# A helical minibinder against a mannose-6-phosphate isomerase domain protein

The target was a mannose-6-phosphate isomerase type II C-terminal domain-containing protein: MEVFDFNKIKAHPYNERNKNVLHSQDNFKVRIIKLPPNGNMPQCEMKSSVIFYIIKGMAQVTIDKEQKIVKEGQCLITKPAMLSLRTEEGVKIMAVQIELSHKECA

The starting design was an 85-residue minibinder: GKREQIREVFVKVRALLEKAAGEDSKFRPFLEYFLEIKEDLEAGEDLQYIYGATAEDLNNFAEKKPKYAGTAYELIRQLKRIMAQ

Predicted complex (target, then binder):
């Protein structure tokens, strides 16, 4: 049994995002995502279902060409899709990837 | 040591971001993000993390505020030199 305190966990910069995997097992992976102001996560093909819970801030999420704004305390759940993120003021996200694929969002 | 040298550069980073935020409040998020990193520096967090997070903030700031981009890039270079010692 593991307990994570997202208020204390420090997320590494995007170019070191491998260090932000908090838990990994065969059928799911949990990671923290933190993007600075004017930050983005480049578009990638997600072969897995994804849960994004916004811990702090706000993100504009693009899924296949549809855009959603997801704010602090909100949760976005999506099927495999082309996915990207932008943030004007910065954002901290708990991300869960379910059923890992050949290609992971980078 | 390195942490003390980083603190000295952080005085300049703070001054830059405070000036930009004072001129236009849309830049305040860059200052606020930096202040969290400064707290982490004082709490003894890993210096590679401190450098990477600060560089990311300053790079994004520079992209949005060309007027100060040269200064921001120079501050990143100073931090990089400290890390390489």
């Amino acid at each position: 049994m593991e307990v994570f305190d997202f208020n204390k966990i420090k997320a590494h910069p995007y170019n070191e995002r491998n260090k932000n995997v908090l838990h990994s097992q065969d059928n799911f992976k949990v990671r923290i995502i933190k993007l600075p102001p004017n930050g983005n996560m480049p578009q990638c093909e997600m072969k897995s279902s994804v849960i994004f819970y916004i811990i702090k801030g706000m993100a504009q999420v693009t899924i296949d060409k549809e855009q959603k704004i997801v704010k602090e305390g909100q949760c976005l759940i999506t099927k495999p899709a082309m996915l990207s993120l932008r943030t004007e003021e910065g954002v901290k996200i708990m991300a869960v990837q379910i059923e890992l694929s050949h290609k992971e969002c980078a | 040591g390195k942490r003390e040298q980083i603190r000295e550069v952080f005085v300049k980073v703070r001054a830059l971001l405070e000036k930009a935020a004072g001129e236009d409040s849309k830049f305040r998020p860059f200052l606020e993000y930096f202040l969290e990193i400064k707290e982490d520096l004082e709490a003894g967090e890993d210096l590679q993390y401190i450098y990477g997070a600060t560089a990311e903030d300053l790079n994004n700031f520079a992209e949005k505020k060309p007027k100060y981009a040269g200064t921001a890039y120079e501050l990143i270079r100073q931090l990089k030199r400290i890390m390489a010692q």

The site spanned a target loop from Lys10 to Tyr14 and the stretch from Lys34 to Gly39, together with Lys56, Glu88 and Glu89. The target's Pro13, Pro36 and Pro37 offered nonpolar surface among these charges, and the binder approached with helices 2 and 3 and the loop between them. All structures and outcomes here were computed, and none was checked by experiment. Each mutant was built on the running best and compared with it.

## Helix 3 and the target's Pro13 loop

The first mutation was Gln48→His in helix 3, where the glutamine only grazed the target's Glu16. It was expected to make little difference, and the starting design remained the running best. The histidine found no lasting partner, but there had been little contact to lose.

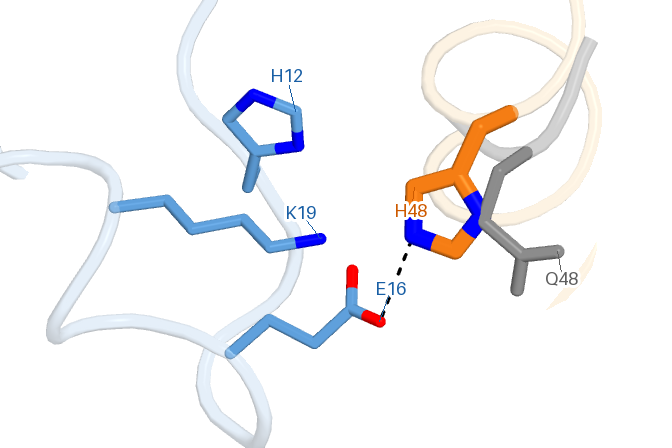
Gln48→His, with the old side chain in gray, the new one in orange, and the target's His12, Glu16 and Lys19 in blue. Each close-up shows one of several predicted models, with close polar atoms joined by dashes; the description keeps to bonds found in a majority of the models.

Further along the helix, Ala53→Thr replaced a residue that brushed the target's Pro13. This mutation was expected to help, and the mutant became the running best. The threonine lightly touched both Ala11 and Pro13 of the target. Its extra bulk may have filled a little space against the loop, though such faint contacts hardly settled the reason.

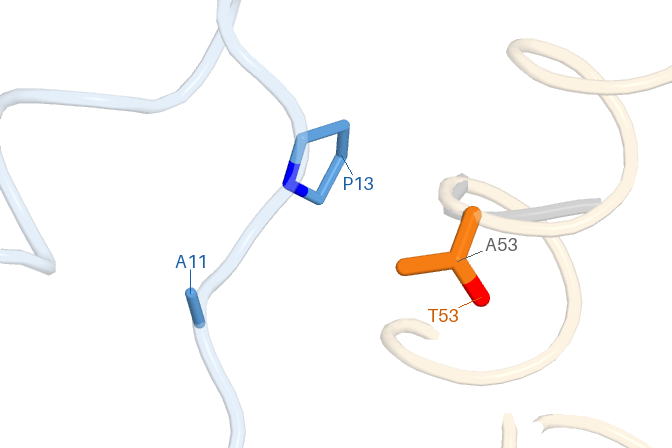
Ala53→Thr beside the target's Ala11 and Pro13.

## The framework around the binding helices

Ser25→Lys changed a helix 2 residue that had no persistent contact with the target. The prediction was essentially unchanged, so the serine stayed. The longer lysine did not engage the target either.

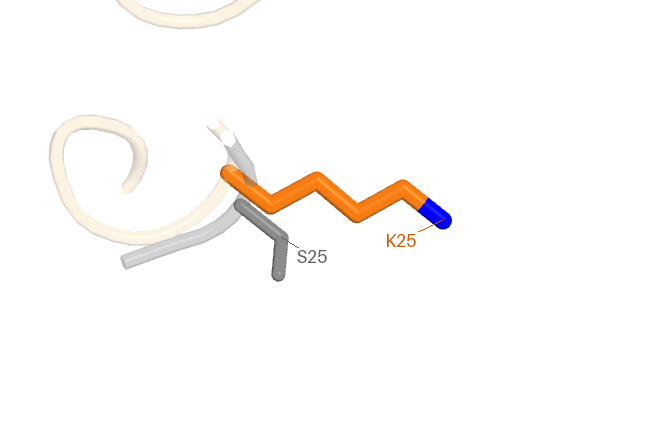
Ser25→Lys, with no target residue near enough to be drawn.

In helix 1, Glu8→Arg reversed a charge away from the site. Expected neither to help nor to hurt, it was set aside. The arginine also lay clear of the target, probably too far off for its charge to matter.

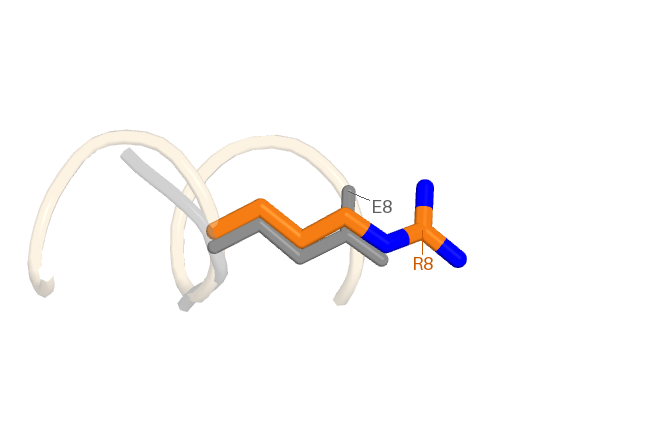
Glu8→Arg, with no target residue in range.

Tyr68→Lys replaced an aromatic loop residue that made no regular target contact. This mutant came out about level with the running best and was not kept. The lysine gained no partner, and the binder's Lys64 came off the target's Asn38, suggesting that this contact was dispensable.

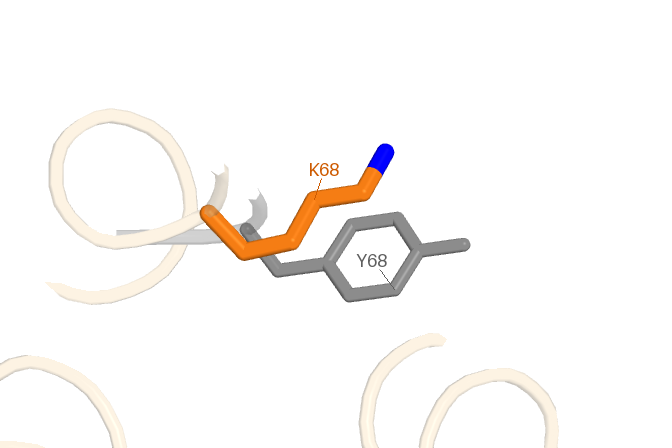
Tyr68→Lys, without any nearby target residue to show.

## The target's prolines and Lys10

The next mutant combined Gln48→Arg, Gly52→Glu and Asp57→Met in helix 3. The old residues had made glancing contacts with the target: Gln48 with Glu16, Gly52 with Pro13, and Asp57 with Pro36 and Pro37. No net benefit was expected, and none of the mutations was carried forward. Arg48 held no contact, Glu52 rested against the target's Pro13 but close to its Glu16, and Met57 lay on its Pro36.

Elsewhere, the binder's Asn60 gained a backbone hydrogen bond to the target's Asn38, while Phe30 and Glu45 lost their packing against the target's Asn38 and Lys10, respectively. These losses and the repulsion between the two glutamates may have cancelled the gains.

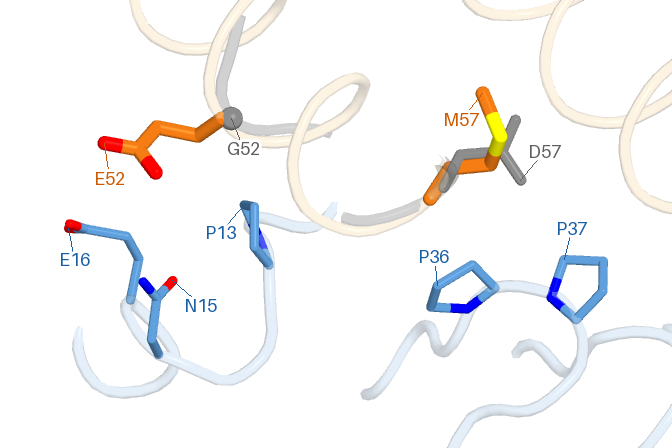
Gly52→Glu and Asp57→Met with the target's Pro13, Glu16, Pro36 and Pro37.

Glu45→Met altered the loop between helices 2 and 3, where the glutamate leaned on the target's Lys10. It was expected to hurt and was dropped. Methionine still lay against that lysine, and the binder's Thr53 even settled onto the target's Pro13. The likely cost was the missing negative charge, which can favor a nearby lysine without forming a salt bridge.

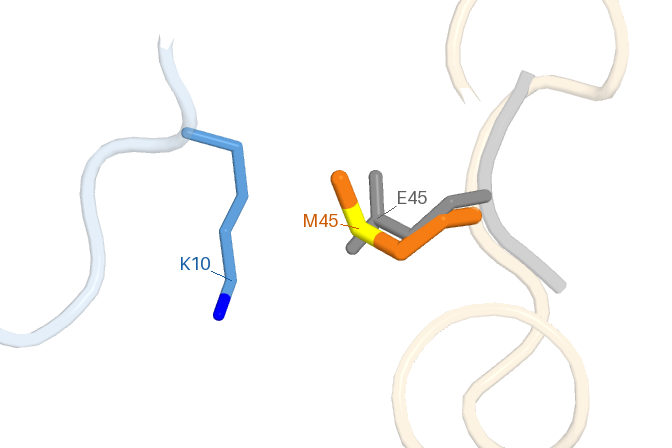
Glu45→Met next to the target's Lys10.

Asp40→Glu, Tyr49→Ile and Thr53→Glu came together. Asp40, in helix 2, had lain against the target's Lys10 and formed a salt bridge with it; Tyr49 had covered the target's Lys10 and Ala11, and Thr53 had skimmed its Ala11 and Pro13. The combination was expected to hurt badly and was discarded.

Both new glutamates paired with the target's Lys34, Ile49 met its His12, and the binder's Lys64 lost a salt bridge to the target's Glu88. The new ion pairs apparently could not make up for the reduced contact with Lys10, although no single mutation could be blamed.

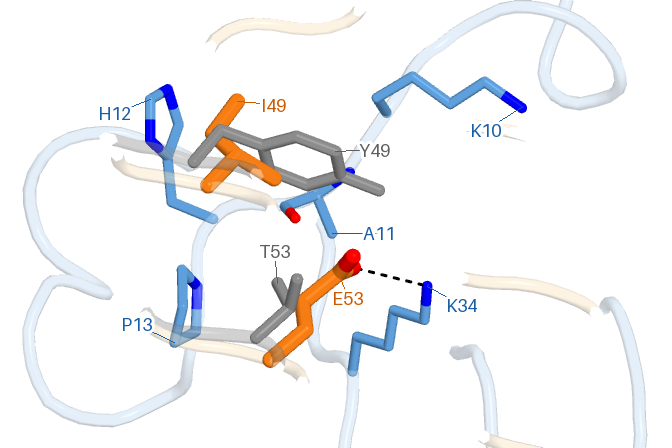
Tyr49→Ile and Thr53→Glu among the target's Lys10, Ala11, His12, Pro13 and Lys34.

Another mutant carried Arg14→Gln, Thr53→Ser and Asp57→Gln. Arg14 sat in helix 1, off the interface, while Thr53 just reached the target's Ala11 and Pro13, and Asp57 its Pro36 and Pro37. The expected effect was negligible, and the running best stood. Ser53 kept only the light touch on Pro13, Gln57 grazed the same prolines as before, and the binder's Asn60 added a backbone hydrogen bond to the target's Asn38. These polar replacements seemed to leave the fit much as it was.

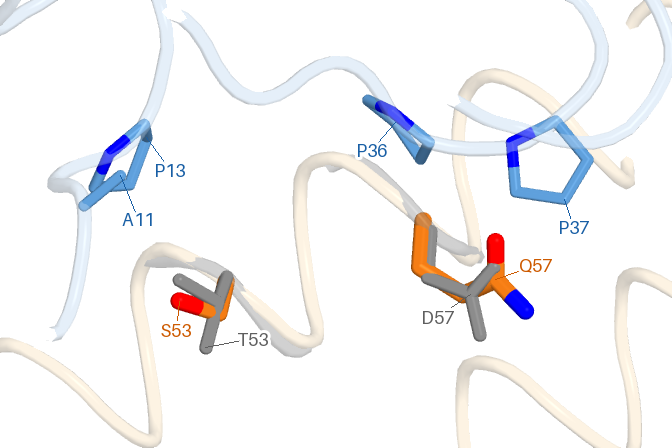
Thr53→Ser and Asp57→Gln facing the target's Ala11, Pro13, Pro36 and Pro37.

## Helix 2 and the surrounding helices

The binder's Tyr33 stretched from helix 2 across the target's Lys34, Pro36 and Pro37. Mutating it, as Tyr33→Ile, was expected to hurt severely, so the tyrosine was retained. The mutant could not be placed reliably on the target, leaving no contacts to interpret. Aromatic rings stack well on proline, and a shorter, branched side chain probably could not supply that broad face.

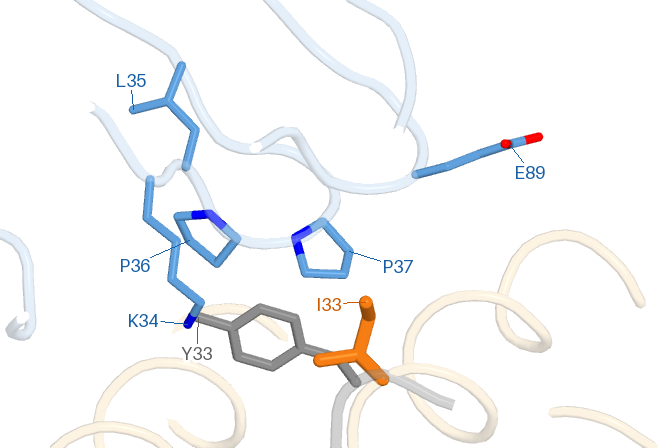
Tyr33→Ile with the target's Lys34, Leu35, Pro36, Pro37 and Glu89.

Lys80→Glu reversed a charge in helix 4, where the lysine had no stable target partner. It was predicted to be neutral and was not adopted. The glutamate stayed off the target too, and the backbone hydrogen bond from the binder's Asn60 to the target's Asn38 appeared again without evident benefit.

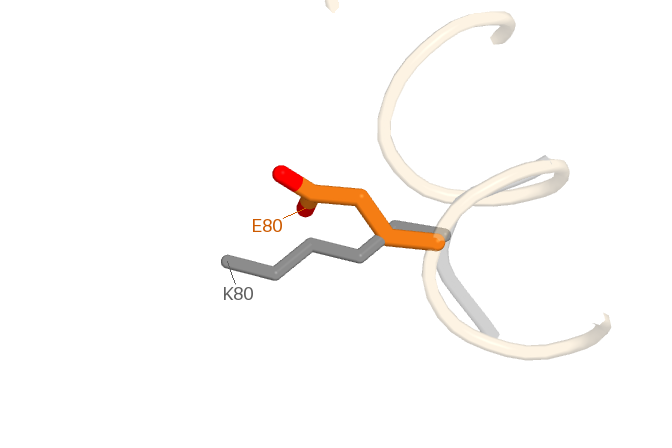
Lys80→Glu, with no target residue close enough to appear.

Tyr33→Val revisited the ring lying over the target's Lys34, Pro36 and Pro37. This mutation was expected to hurt greatly and was rejected. Of those residues, valine reached only Pro37. The binder's Asn60 shifted onto the target's Pro36, losing its hydrogen bond to the Pro37 backbone and its packing on Asn38. Glu45 left the target's Lys10, while Thr53 closed on its Pro13. Shrinking this side chain seemed to disturb the seating of the whole binder.

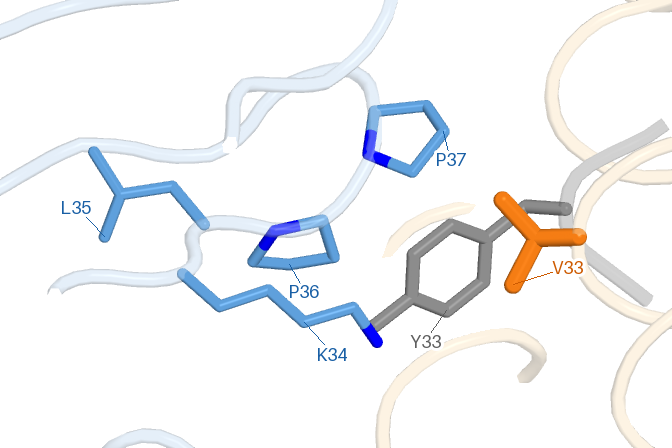
Tyr33→Val opposite the target's Lys34, Leu35, Pro36 and Pro37.

Asp40→Ser removed the carboxylate paired with the target's Lys10. On its own it was expected to hurt a great deal, and the aspartate stayed. Serine made no lasting contact, and the binder's Lys64 lost its salt bridge to the target's Glu88. Closer packing of Thr53 on the target's Pro13 and a backbone hydrogen bond from Asn60 to its Asn38 did not compensate, which pointed to the Lys10 ion pair as an anchor.

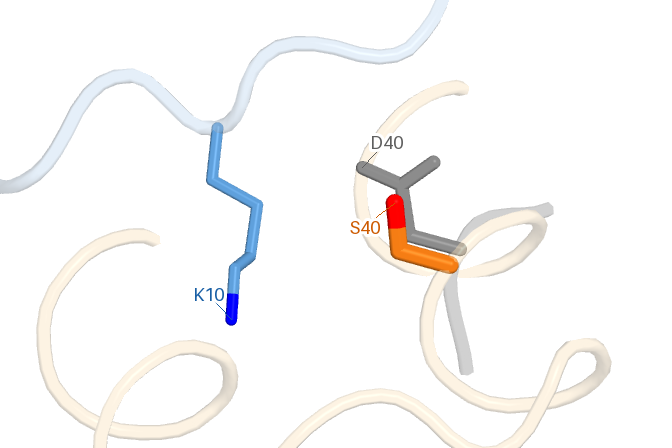
Asp40→Ser beside the target's Lys10.

Ser25→Lys, Phe27→Tyr and Asp57→Ala were then combined. The two helix 2 residues had no sustained target contact, and Asp57 only brushed the target's Pro36 and Pro37. Together the mutations were expected to help, and all three joined Thr53 in the new running best.

Lys25 and Tyr27 remained off the target, Ala57 nestled against its Pro36, and Asn60 gained the backbone hydrogen bond to its Asn38. A methyl group plausibly suited the proline ring better than a carboxylate, which is costly to strip of water. Still, although Ser25→Lys alone had been neutral, neither of the other mutations was isolated, so the credit belonged to the set.

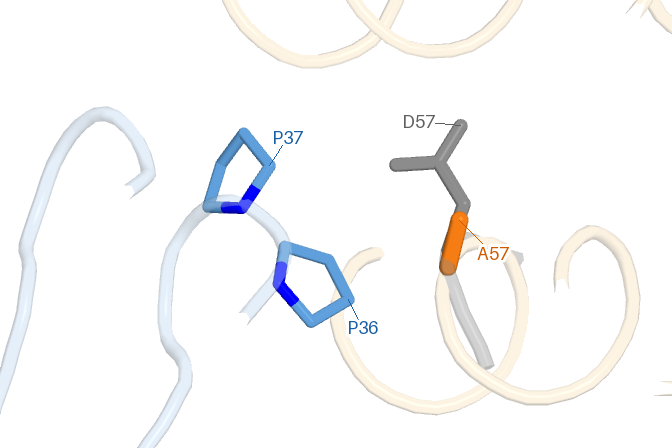
Asp57→Ala with the target's Pro36 and Pro37.

Tyr33→Met put a flexible chain in place of the ring spanning the target's Lys34, Pro36 and Pro37. It was expected to hurt and was not kept. Methionine held both prolines but lost Lys34. Its length may explain why the penalty was milder than those seen earlier with isoleucine and valine.

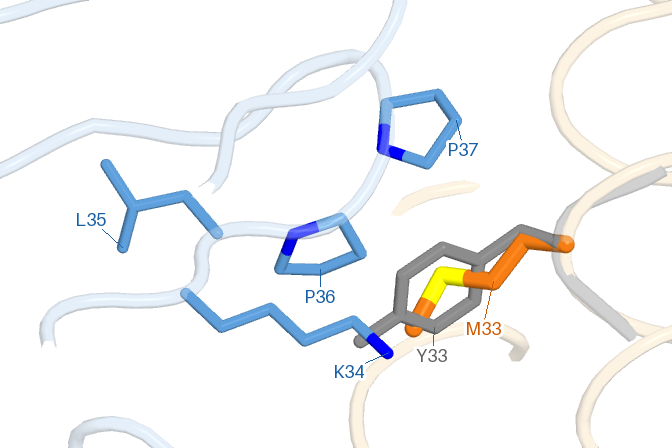
Tyr33→Met against the target's Lys34, Leu35, Pro36 and Pro37.

## Polar side chains in and around the interface

Glu45→Asp shortened the loop residue resting on the target's Lys10. Little change was expected, and the glutamate remained. Aspartate formed a salt bridge with Lys10, but the binder's Glu36 lost its own with the target's Lys34, perhaps an even trade. Taken with the methionine mutant, this suggested that charge mattered more than length at position 45.

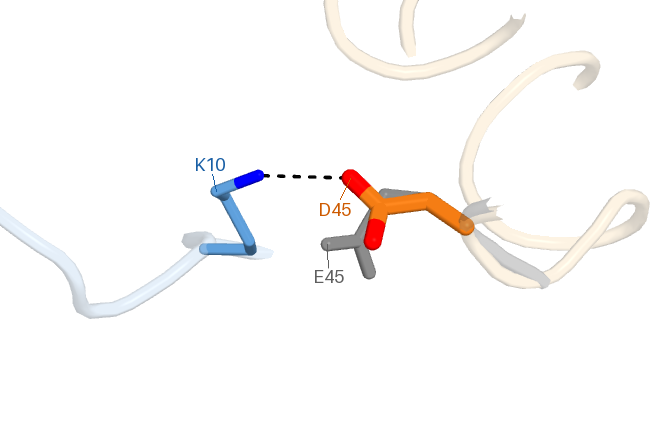
Glu45→Asp near the target's Lys10.

Asp40→Tyr, Glu56→Lys and Asn60→Trp made up the next mutant. Asp40 had paired with the target's Lys10. Glu56 had lain against the target's Pro13 and Pro36 and hydrogen-bonded to its Tyr14 backbone, while Asn60 had bonded to the target backbone at Pro37 and Asn38 and rested on Asn38. The set was expected to hurt heavily and was abandoned.

No dependable binding arrangement emerged. Losing the salt bridge and hydrogen bonds while adding bulky rings was a likely cause, but the individual effects could not be separated.

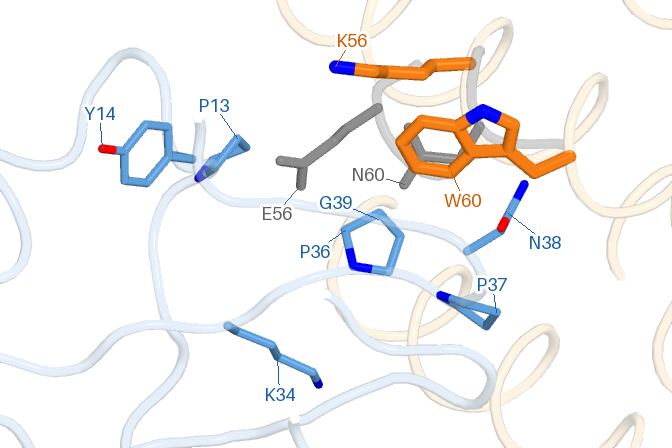
Asn60→Trp and Glu56→Lys with the target's Pro13, Tyr14, Pro36, Pro37 and Asn38.

Glu8→Arg was tried again on the newer running best, where the helix 1 glutamate still lay clear of the target. As before, it was expected to have no real effect and was left out. The arginine again found no partner, consistent with its distance from the site.

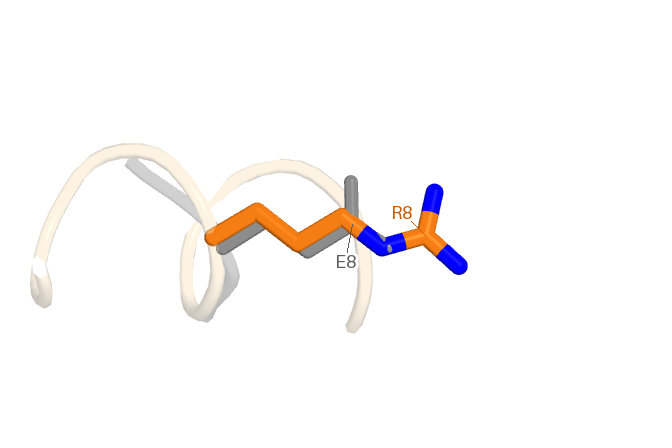
Glu8→Arg, with no target residue close enough to include.

## The interface as a whole

The overall best design carried Ser25→Lys, Phe27→Tyr, Ala53→Thr and Asp57→Ala: GKREQIREVFVKVRALLEKAAGEDKKYRPFLEYFLEIKEDLEAGEDLQYIYGTTAEALNNFAEKKPKYAGTAYELIRQLKRIMAQ

Its interface was modelled with confidence, and it was predicted to be a far better binder than the starting design.

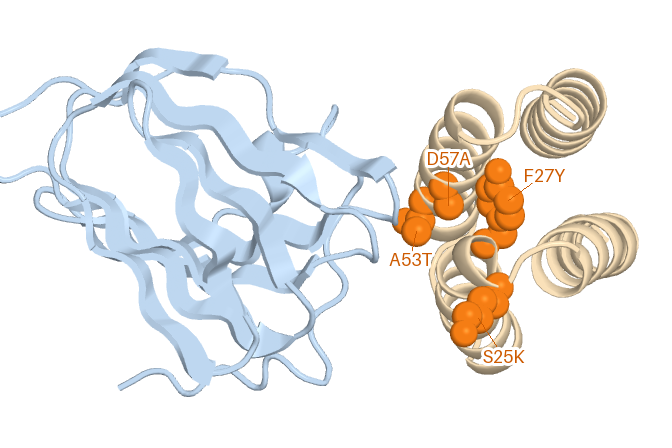
The final complex, with the target in pale blue, the binder in pale orange, and side chains that differ from the start as orange spheres.

The predictions favored a broad aromatic side chain at binder position 33, where tyrosine covered the target's Lys34, Pro36 and Pro37. They also favored negative charge around the target's Lys10, from aspartate at binder position 40 and either acidic residue at 45. Modest side chains suited the approach of helix 3 to the prolines: threonine at 53 and, less certainly, alanine at 57.

The best design also kept Glu56 and Asn60 hydrogen-bonded to the target backbone, and Tyr49 against the target's Lys10, though these were only mutated in combinations. Its Pro29 and Phe30 lay on the target's Pro37, Glu36 paired with the target's Lys34 and Lys56, and Lys64 with the target's Glu88; none of these binder positions was varied.

The predictions argued against aliphatic replacements for the binder's Tyr33, against removing the acids at 40 or 45, and against exchanging its polar anchors together for bulky or positive residues. Single mutations away from the interface offered no expected gain.